# Editing a nanobody against a Brevibacillus DUF3846 protein

The target is a DUF3846 domain-containing protein from Brevibacillus, possibly just one domain of it: MIVVVKEPNKAAEIREIEGGLSPLQQIVDGRIEVVELINGFDLVCNEEFLFLDLEPNIVVNGELFFGTVFITKADDTGNFVSLSDSEVRLATMILNRMAVQLV

The starting binder is a nanobody: QVQLVESGGGLVRTGGSLRLSCAASGSVSSLDLIKWYRQAPGLQREWIATIVSDDTIYYASSVEGRFTGSRENEETVYLYLNNLEPEDTAVYYCEVFVLETQSVYWGQGTQVTVSS

The two are predicted to dock like this:
């Protein structure tokens, strides 16, 4: 499935991944936590990002997230699905705009 | 022009206590997320505590029960170091997120030295 990944200090990029939990956990390097965004997007992050030595990455809804994250969507049954071409473009813009400033 | 300053370090005997502070100068309304780290010479940086809100503080197992974080006000947080041991000797840093500037800041660190 097609997702958009944002690593700390790097621009967001499209990535094709296999379905299932294990590929999702590999992207974030740990157990996943899901945060709902606007436009039906889901943000996936490491559920323990507050307790690890991970780099600051993005700010969403006033909260700082650490480590690699990605945007996906869920279907009506709660399964994650590929982003469309237009959704990829929007998700890329959103992630890059949300990048935290390191001072 | 936000500047972040750690202070309160020093030399203390085993079993002693110190209070570290992490304070912002300049024009900020609040410190929105604070992480404390420490680094001893030749070792990797170690996460020790995260202060998310007045009600939520997380600690590394190596310091839980001995170290206590608290928020003094919108611009200052403390880390109380109790029952110190020589292995707690390190430079202590705070990493602070400020929502107002959407930025993360680090201080220069404060040295803690625990003698036997």
């Amino acid at each position: 499935m097609i997702v958009v990944v944002k690593e700390p200090n790097k621009a967001a990029e499209i990535r094709e991944i296999e379905g299932g939990l294990s590929p999702l956990q590999q992207i974030v390097d740990g157990r996943i936590e899901v945060v709902e965004l606007i436009n039906g997007f889901d943000l996936v992050c490491n559920e323990e990002f507050l307790f690890l030595d991970l780099e600051p990455n993005i700010v969403v809804n006033g909260e700082l997230f650490f480590g690699t994250v990605f945007i996906t969507k869920a279907d009506d049954t709660g399964n994650f699905v590929s982003l469309s071409d237009s959704e990829v473009r929007l998700a890329t813009m959103i992630l890059n705009r949300m990048a935290v400033q390191l001072v | 022009q936000v500047q972040l300053v750690e202070s309160g370090g020093g030399l203390v005997r085993t079993g002693g206590s110190l209070r570290l502070s992490c304070a912002a100068s300049g024009s900020v309304s609040s410190l929105d997320l604070i992480k404390w780290y420490r680094q001893a010479p030749g070792l990797q940086r170690e996460w020790i505590a995260t202060i998310v809100s007045d009600d939520t503080i997380y600690y590394a197992s190596s310091v839980e029960g001995r170290f206590t974080g608290s928020r003094e006000n919108e611009e200052t947080v403390y880390l109380y170091l109790n029952n110190l041991e020589p292995e707690d000797t390190a430079v202590y840093y705070c990493e602070v997120f400020v929502l107002e500037t959407q930025s993360v800041y680090w201080g220069q660190g404060t040295q803690v030295t625990v003698s036997s």

Residues are numbered sequentially along each chain, not by an antibody scheme. All structures and binding effects here are predicted; none is measured.

The site has three parts. A target loop, F49 to L54, meets the binder's CDR1, CDR2 and framework. A hydrophobic patch of target strand residues, V59, L64 and F66, lies against the binder's L33 and F97. The target's tail, A99 to V103, runs alongside CDR3.

Round 1. Binding with L99Y and S103L is predicted to hold. The binder's L99 rests on target G62, which the tyrosine only grazes. Leucine at 103 gives up serine's hydrogen bond to target Q101 but packs against both Q101 and V103. Binder L33 gains target L50, while binder F97 loses target V100 and binder Q102 loses its backbone bond to Q101. Gains and losses may cancel, and the starting design remains the running best.

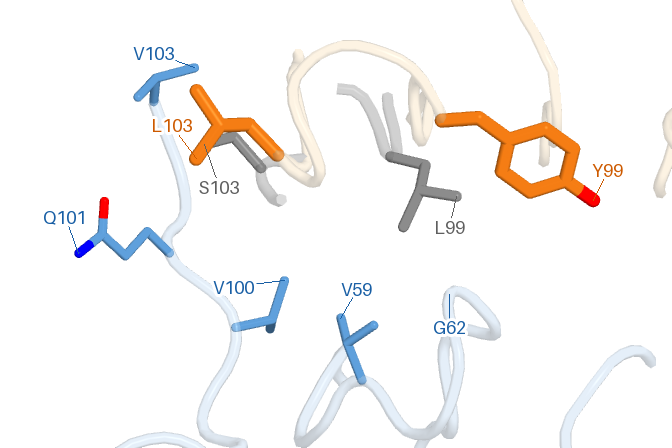
S103L and L99Y near target G62, Q101 and V103, with old side chains gray, new ones orange and target residues blue. Throughout, dashed lines are the polar contacts of just the one model drawn; the text counts only contacts that most of the models share.

Round 2. As a variant of the running best, V52K is predicted to be a much stronger binder. This CDR2 valine hardly reaches target L50; the lysine packs against it, and binder L33 joins in. Lysine's long hydrocarbon stem can cover a leucine while leaving its charge in water, which may explain part of the gain. V52K is carried forward.

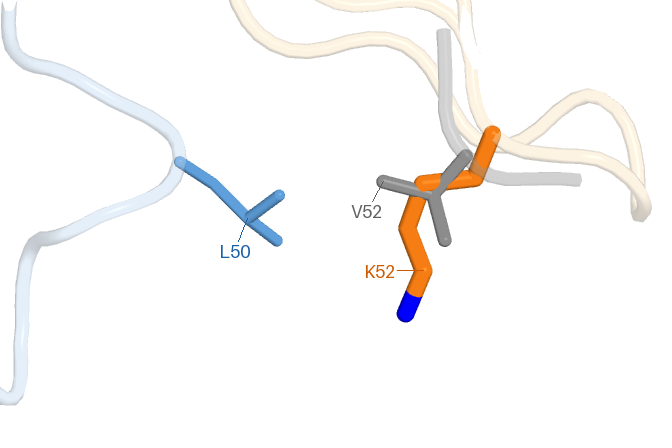
V52K beside target L50.

Round 3. If F97N, T101V and V104S are made, binding is likely to be far poorer. The model no longer places the binder reliably. Before, binder F97 covers target V59, L64 and V100, and binder V104 packs on target P56 and L102; T101 contributes little contact. Putting small polar groups against these greasy surfaces is a plausible cause, though the edits cannot be separated.

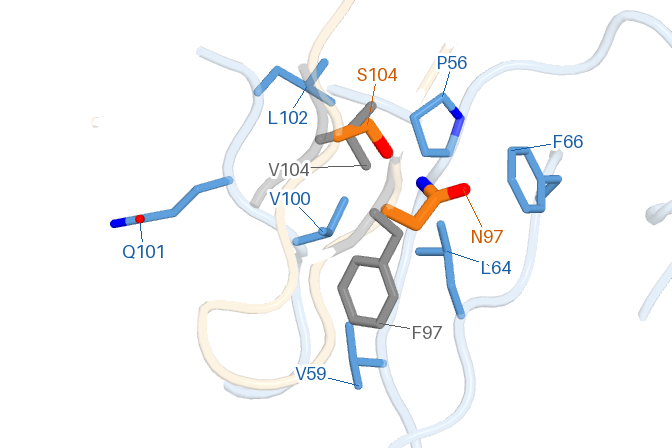
V104S and F97N, laid onto the earlier pose, near target P56, V59, L64 and L102.

Round 4. Predicted binding with S103N worsens. The asparagine packs on target V103 but loses both the hydrogen bond and the packing that serine has with target Q101. The losses at binder F97 and Q102 from round 1 recur. Unlike leucine, asparagine keeps no hold on Q101, which may be the difference. The serine stays.

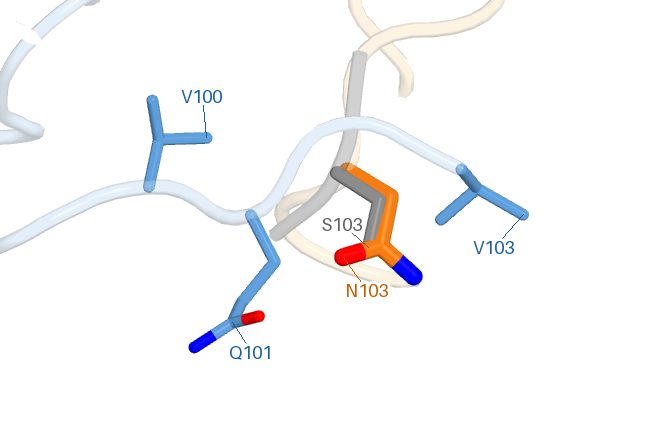
S103N near target V100, Q101 and V103.

Round 5. The variant with Y58I, L99Y and S103L is expected to be a much weaker binder, and has no dependable pose. The last two edits are tolerated in round 1, so suspicion falls on Y58I: a short, branched side chain may not reach target F51 as the CDR2 tyrosine does. Round 1 lacks V52K, however, so the comparison is imperfect.

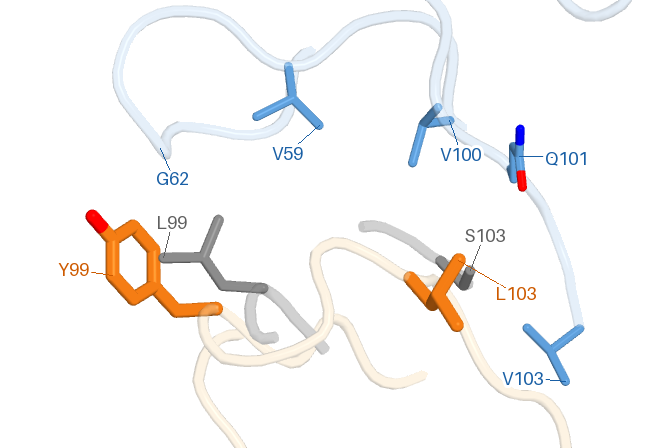
S103L and L99Y near target G62, Q101 and V103.

Round 6. If E95M is made, binding is likely to be comparable. The glutamate, at the base of CDR3, only brushes target P56 and F66, while methionine packs on F66. A nonpolar chain suits that ring, yet the added contact brings no clear benefit, and the edit is not kept.

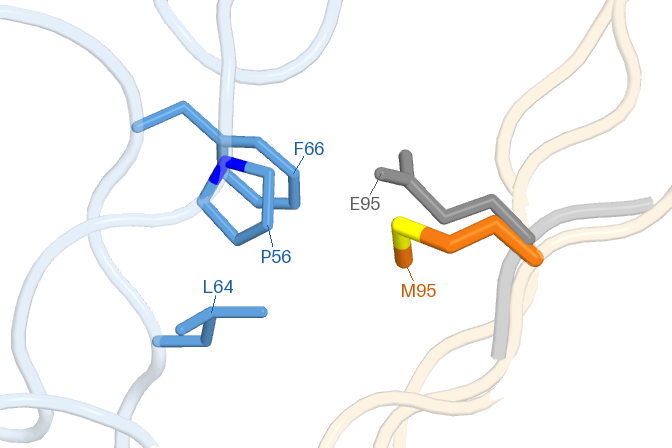
E95M near target P56, L64 and F66.

Round 7. Binding with L33W and V104W worsens sharply in the prediction, leaving no trustworthy pose. In the running best, binder L33 sits against target L50, L64 and F66. Binder V104 packs on target P56 and L102 while its backbone bonds to the tail. Tryptophan is probably too bulky for one or both places.

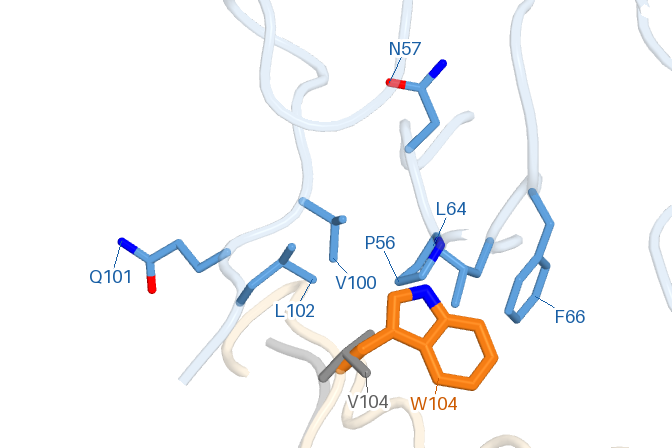
V104W, laid onto the earlier pose, near target P56, L64 and L102.

Round 8. With L99F and Q102D, the design is modelled as a much weaker binder and cannot be placed with confidence. Binder L99 originally lies on target G62, and binder Q102 pairs its backbone with target Q101. Since a ring at 99 is tolerated in round 1, the aspartate's charge beside the tail may be the problem, but neither edit is tested alone.

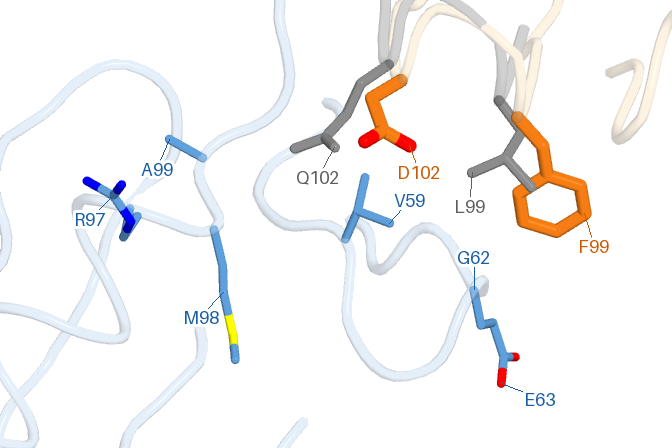
Q102D and L99F near target V59, G62 and A99.

Round 9. If Y58K and S103A are made, binding is likely to be better. Lysine still packs on target F51, as tyrosine does, and binder T50 shifts its packing from target L50 to F51. Alanine loses the hydrogen bond to target Q101 but stays against it, so that bond appears dispensable. Binder K35 also loses its bond to target F49, and binder F97 its contact with target V100. These contacts do not readily explain the gain. Both edits enter the running best.

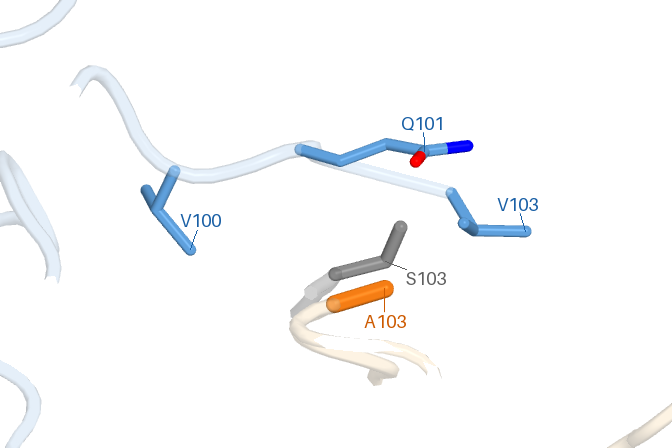
S103A near target V100, Q101 and V103.

Round 10. Binding with L31M, T101L and Q102N is predicted to improve. Binder position 31 has no steady target contact before or after, and position 101 still only skims target Q101. At 102, a loosely touching glutamine gives way to an asparagine that hydrogen-bonds to the backbone of target A99 and pairs its own backbone with Q101. Binder F97 regains target V100, though binder K52 slips off target L50. The shorter amide may fit the tail better, but no edit is isolated, and all three are carried forward.

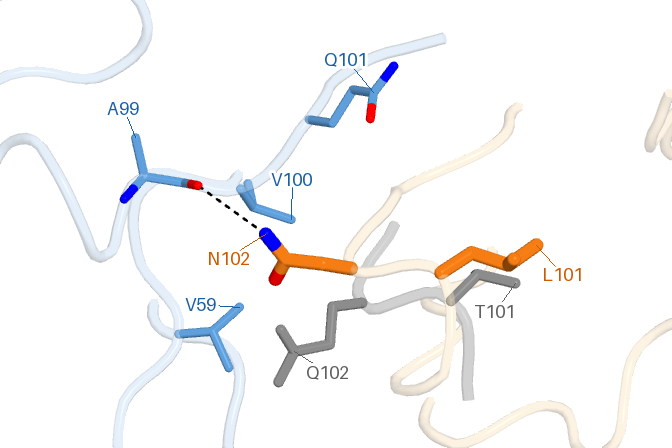
Q102N and T101L near target A99, V100 and Q101.

Round 11. As a variant of the running best, T50M is predicted to be about as effective a binder. The CDR2 threonine hydrogen-bonds to the backbone of target L50 and packs on F51. Methionine loses the bond and scarcely meets F51, while binder K35 gains packing on L50, perhaps in compensation. The threonine stays.

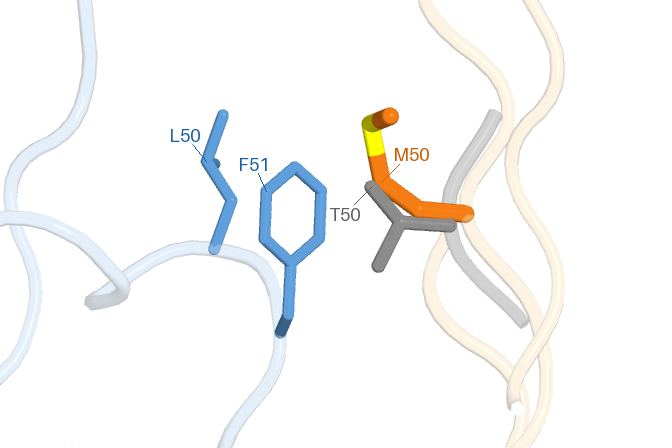
T50M beside target L50 and F51.

Round 12. If L33Y, F97H and Y105D are made, binding is likely to be far poorer, with no reliable pose. All three alter nonpolar contacts: binder L33 on target L50 and F66, F97 on V59, L64 and V100, and Y105 on V103. Added bulk at 33, polarity at 97 or charge at 105 could each be responsible.

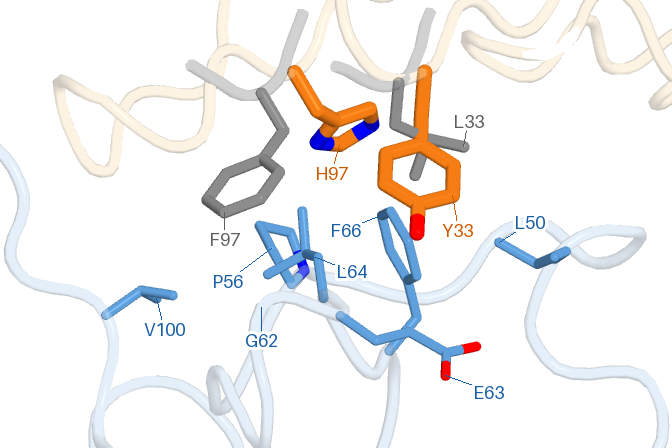
F97H and L33Y near target L50, L64, F66 and V100.

Round 13. Computed binding with L33F and F97Y worsens greatly, and the pose becomes uncertain. These edits look mild, but one puts a ring where leucine meets target L50 and F66, and the other adds a hydroxyl against target V59, L64 and V100. The patch seems sensitive to shape or polarity.

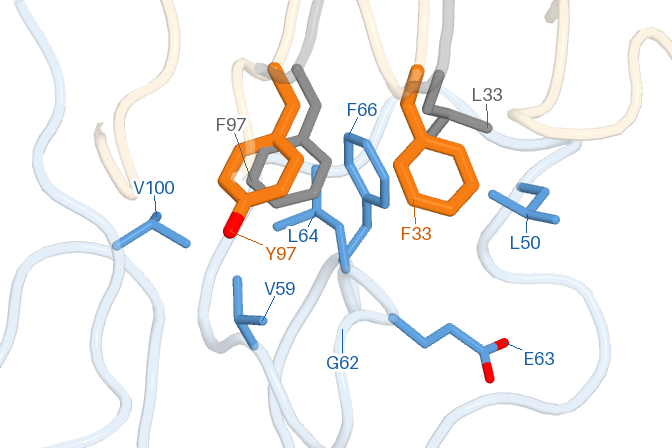
F97Y and L33F near target L50, V59, L64 and F66.

Round 14. The variant with T50M and V104G is expected to be a much weaker binder, with no settled placement. T50M alone is neutral in round 11, which points to V104G. Glycine removes the side chain that packs on target P56, V100 and L102, and its flexibility may loosen the backbone pairing with target Q101 and V103.

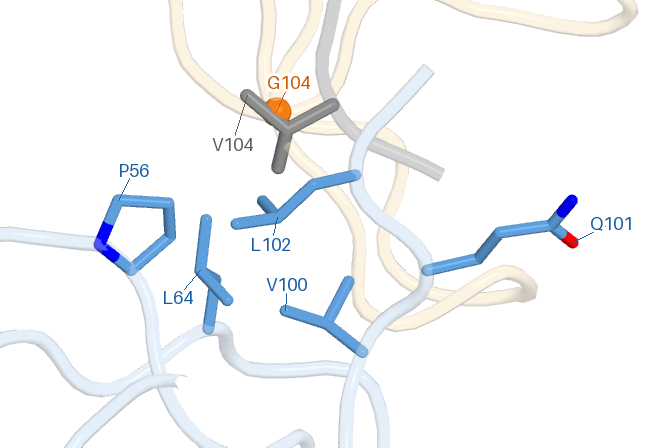
V104G, laid onto the earlier pose, near target P56, V100 and L102.

Round 15. If K52V, K58Y and N102L are made, binding is likely to be far poorer. The binder moves to a different pose. Its residue 52 goes from near target L50 to V59, and 58 leaves target F51 for P56, V100 and Q101. Its residue 102 trades hydrogen bonds with the tail for packing on target I38, L90 and I94. Binder L33 and T50 lose their packing on the loop. Undoing two retained edits while removing the amide plausibly unseats the binder, and the new contacts do not compensate.

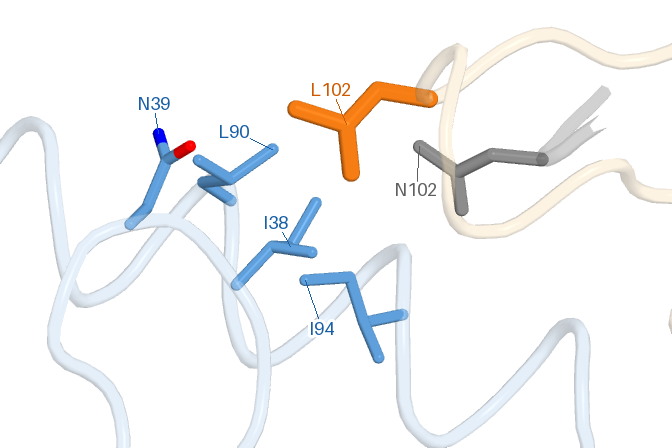
N102L, with the old binder laid onto the new pose, near target I38, L90 and I94.

Round 16. Binding with L33Y is predicted to worsen sharply, and no convincing pose remains. This single edit replaces the leucine against target L50 and F66, suggesting that the space cannot take a ring. It could alone account for round 12, and similar crowding could explain rounds 7 and 13, so the accompanying edits there are hard to judge.

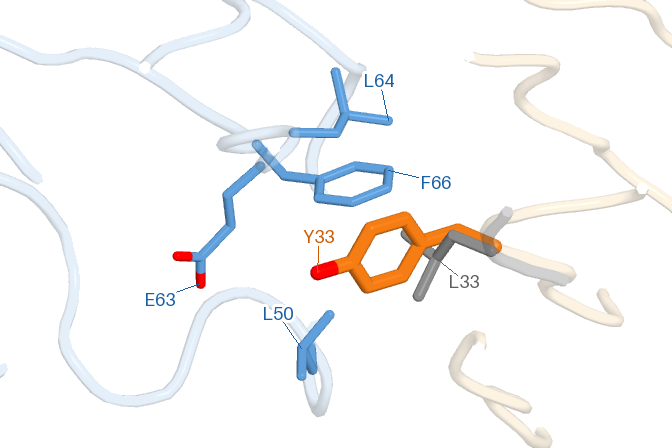
L33Y near target L50, L64 and F66.

The best design overall comes from round 10 and carries L31M, V52K, Y58K, T101L, Q102N and S103A. It is predicted to bind far better than the start, with a confidently modelled interface.

Final sequence: QVQLVESGGGLVRTGGSLRLSCAASGSVSSMDLIKWYRQAPGLQREWIATIKSDDTIKYASSVEGRFTGSRENEETVYLYLNNLEPEDTAVYYCEVFVLELNAVYWGQGTQVTVSS

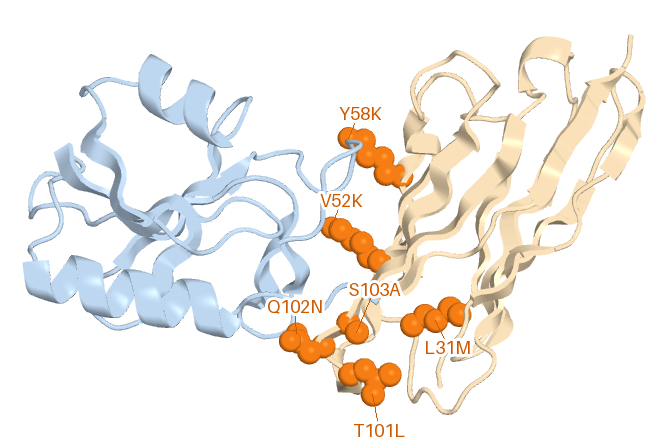
The final complex, with the target pale blue, the binder pale orange and side chains that differ from the start as orange spheres.

Against the target's hydrophobic patch, the predictions favor leucine at binder 33 and phenylalanine at 97, although 97 is never edited alone. Along the tail, they favor valine at 104 for packing and backbone pairing, a neutral amide at 102 and a small residue at 103, with L99 on target G62 and Y105 on target V103.

At the target loop, they favor lysine at binder 52, the clearest single gain, and a long side chain at 58 to reach target F51. Binder K35 bonds to the loop's backbone, W47 packs on target F51 and L52, Y37 lies against target D53, and R45 forms a salt bridge with it; these four are untested. Binder 50 and 95 tolerate methionine without benefit.

The predictions argue most clearly against aromatic rings at binder 33, glycine at 104 and asparagine at 103. On combined edits alone, they also discourage polar groups at 97, serine or tryptophan at 104, aspartate or leucine at 102, and isoleucine at 58.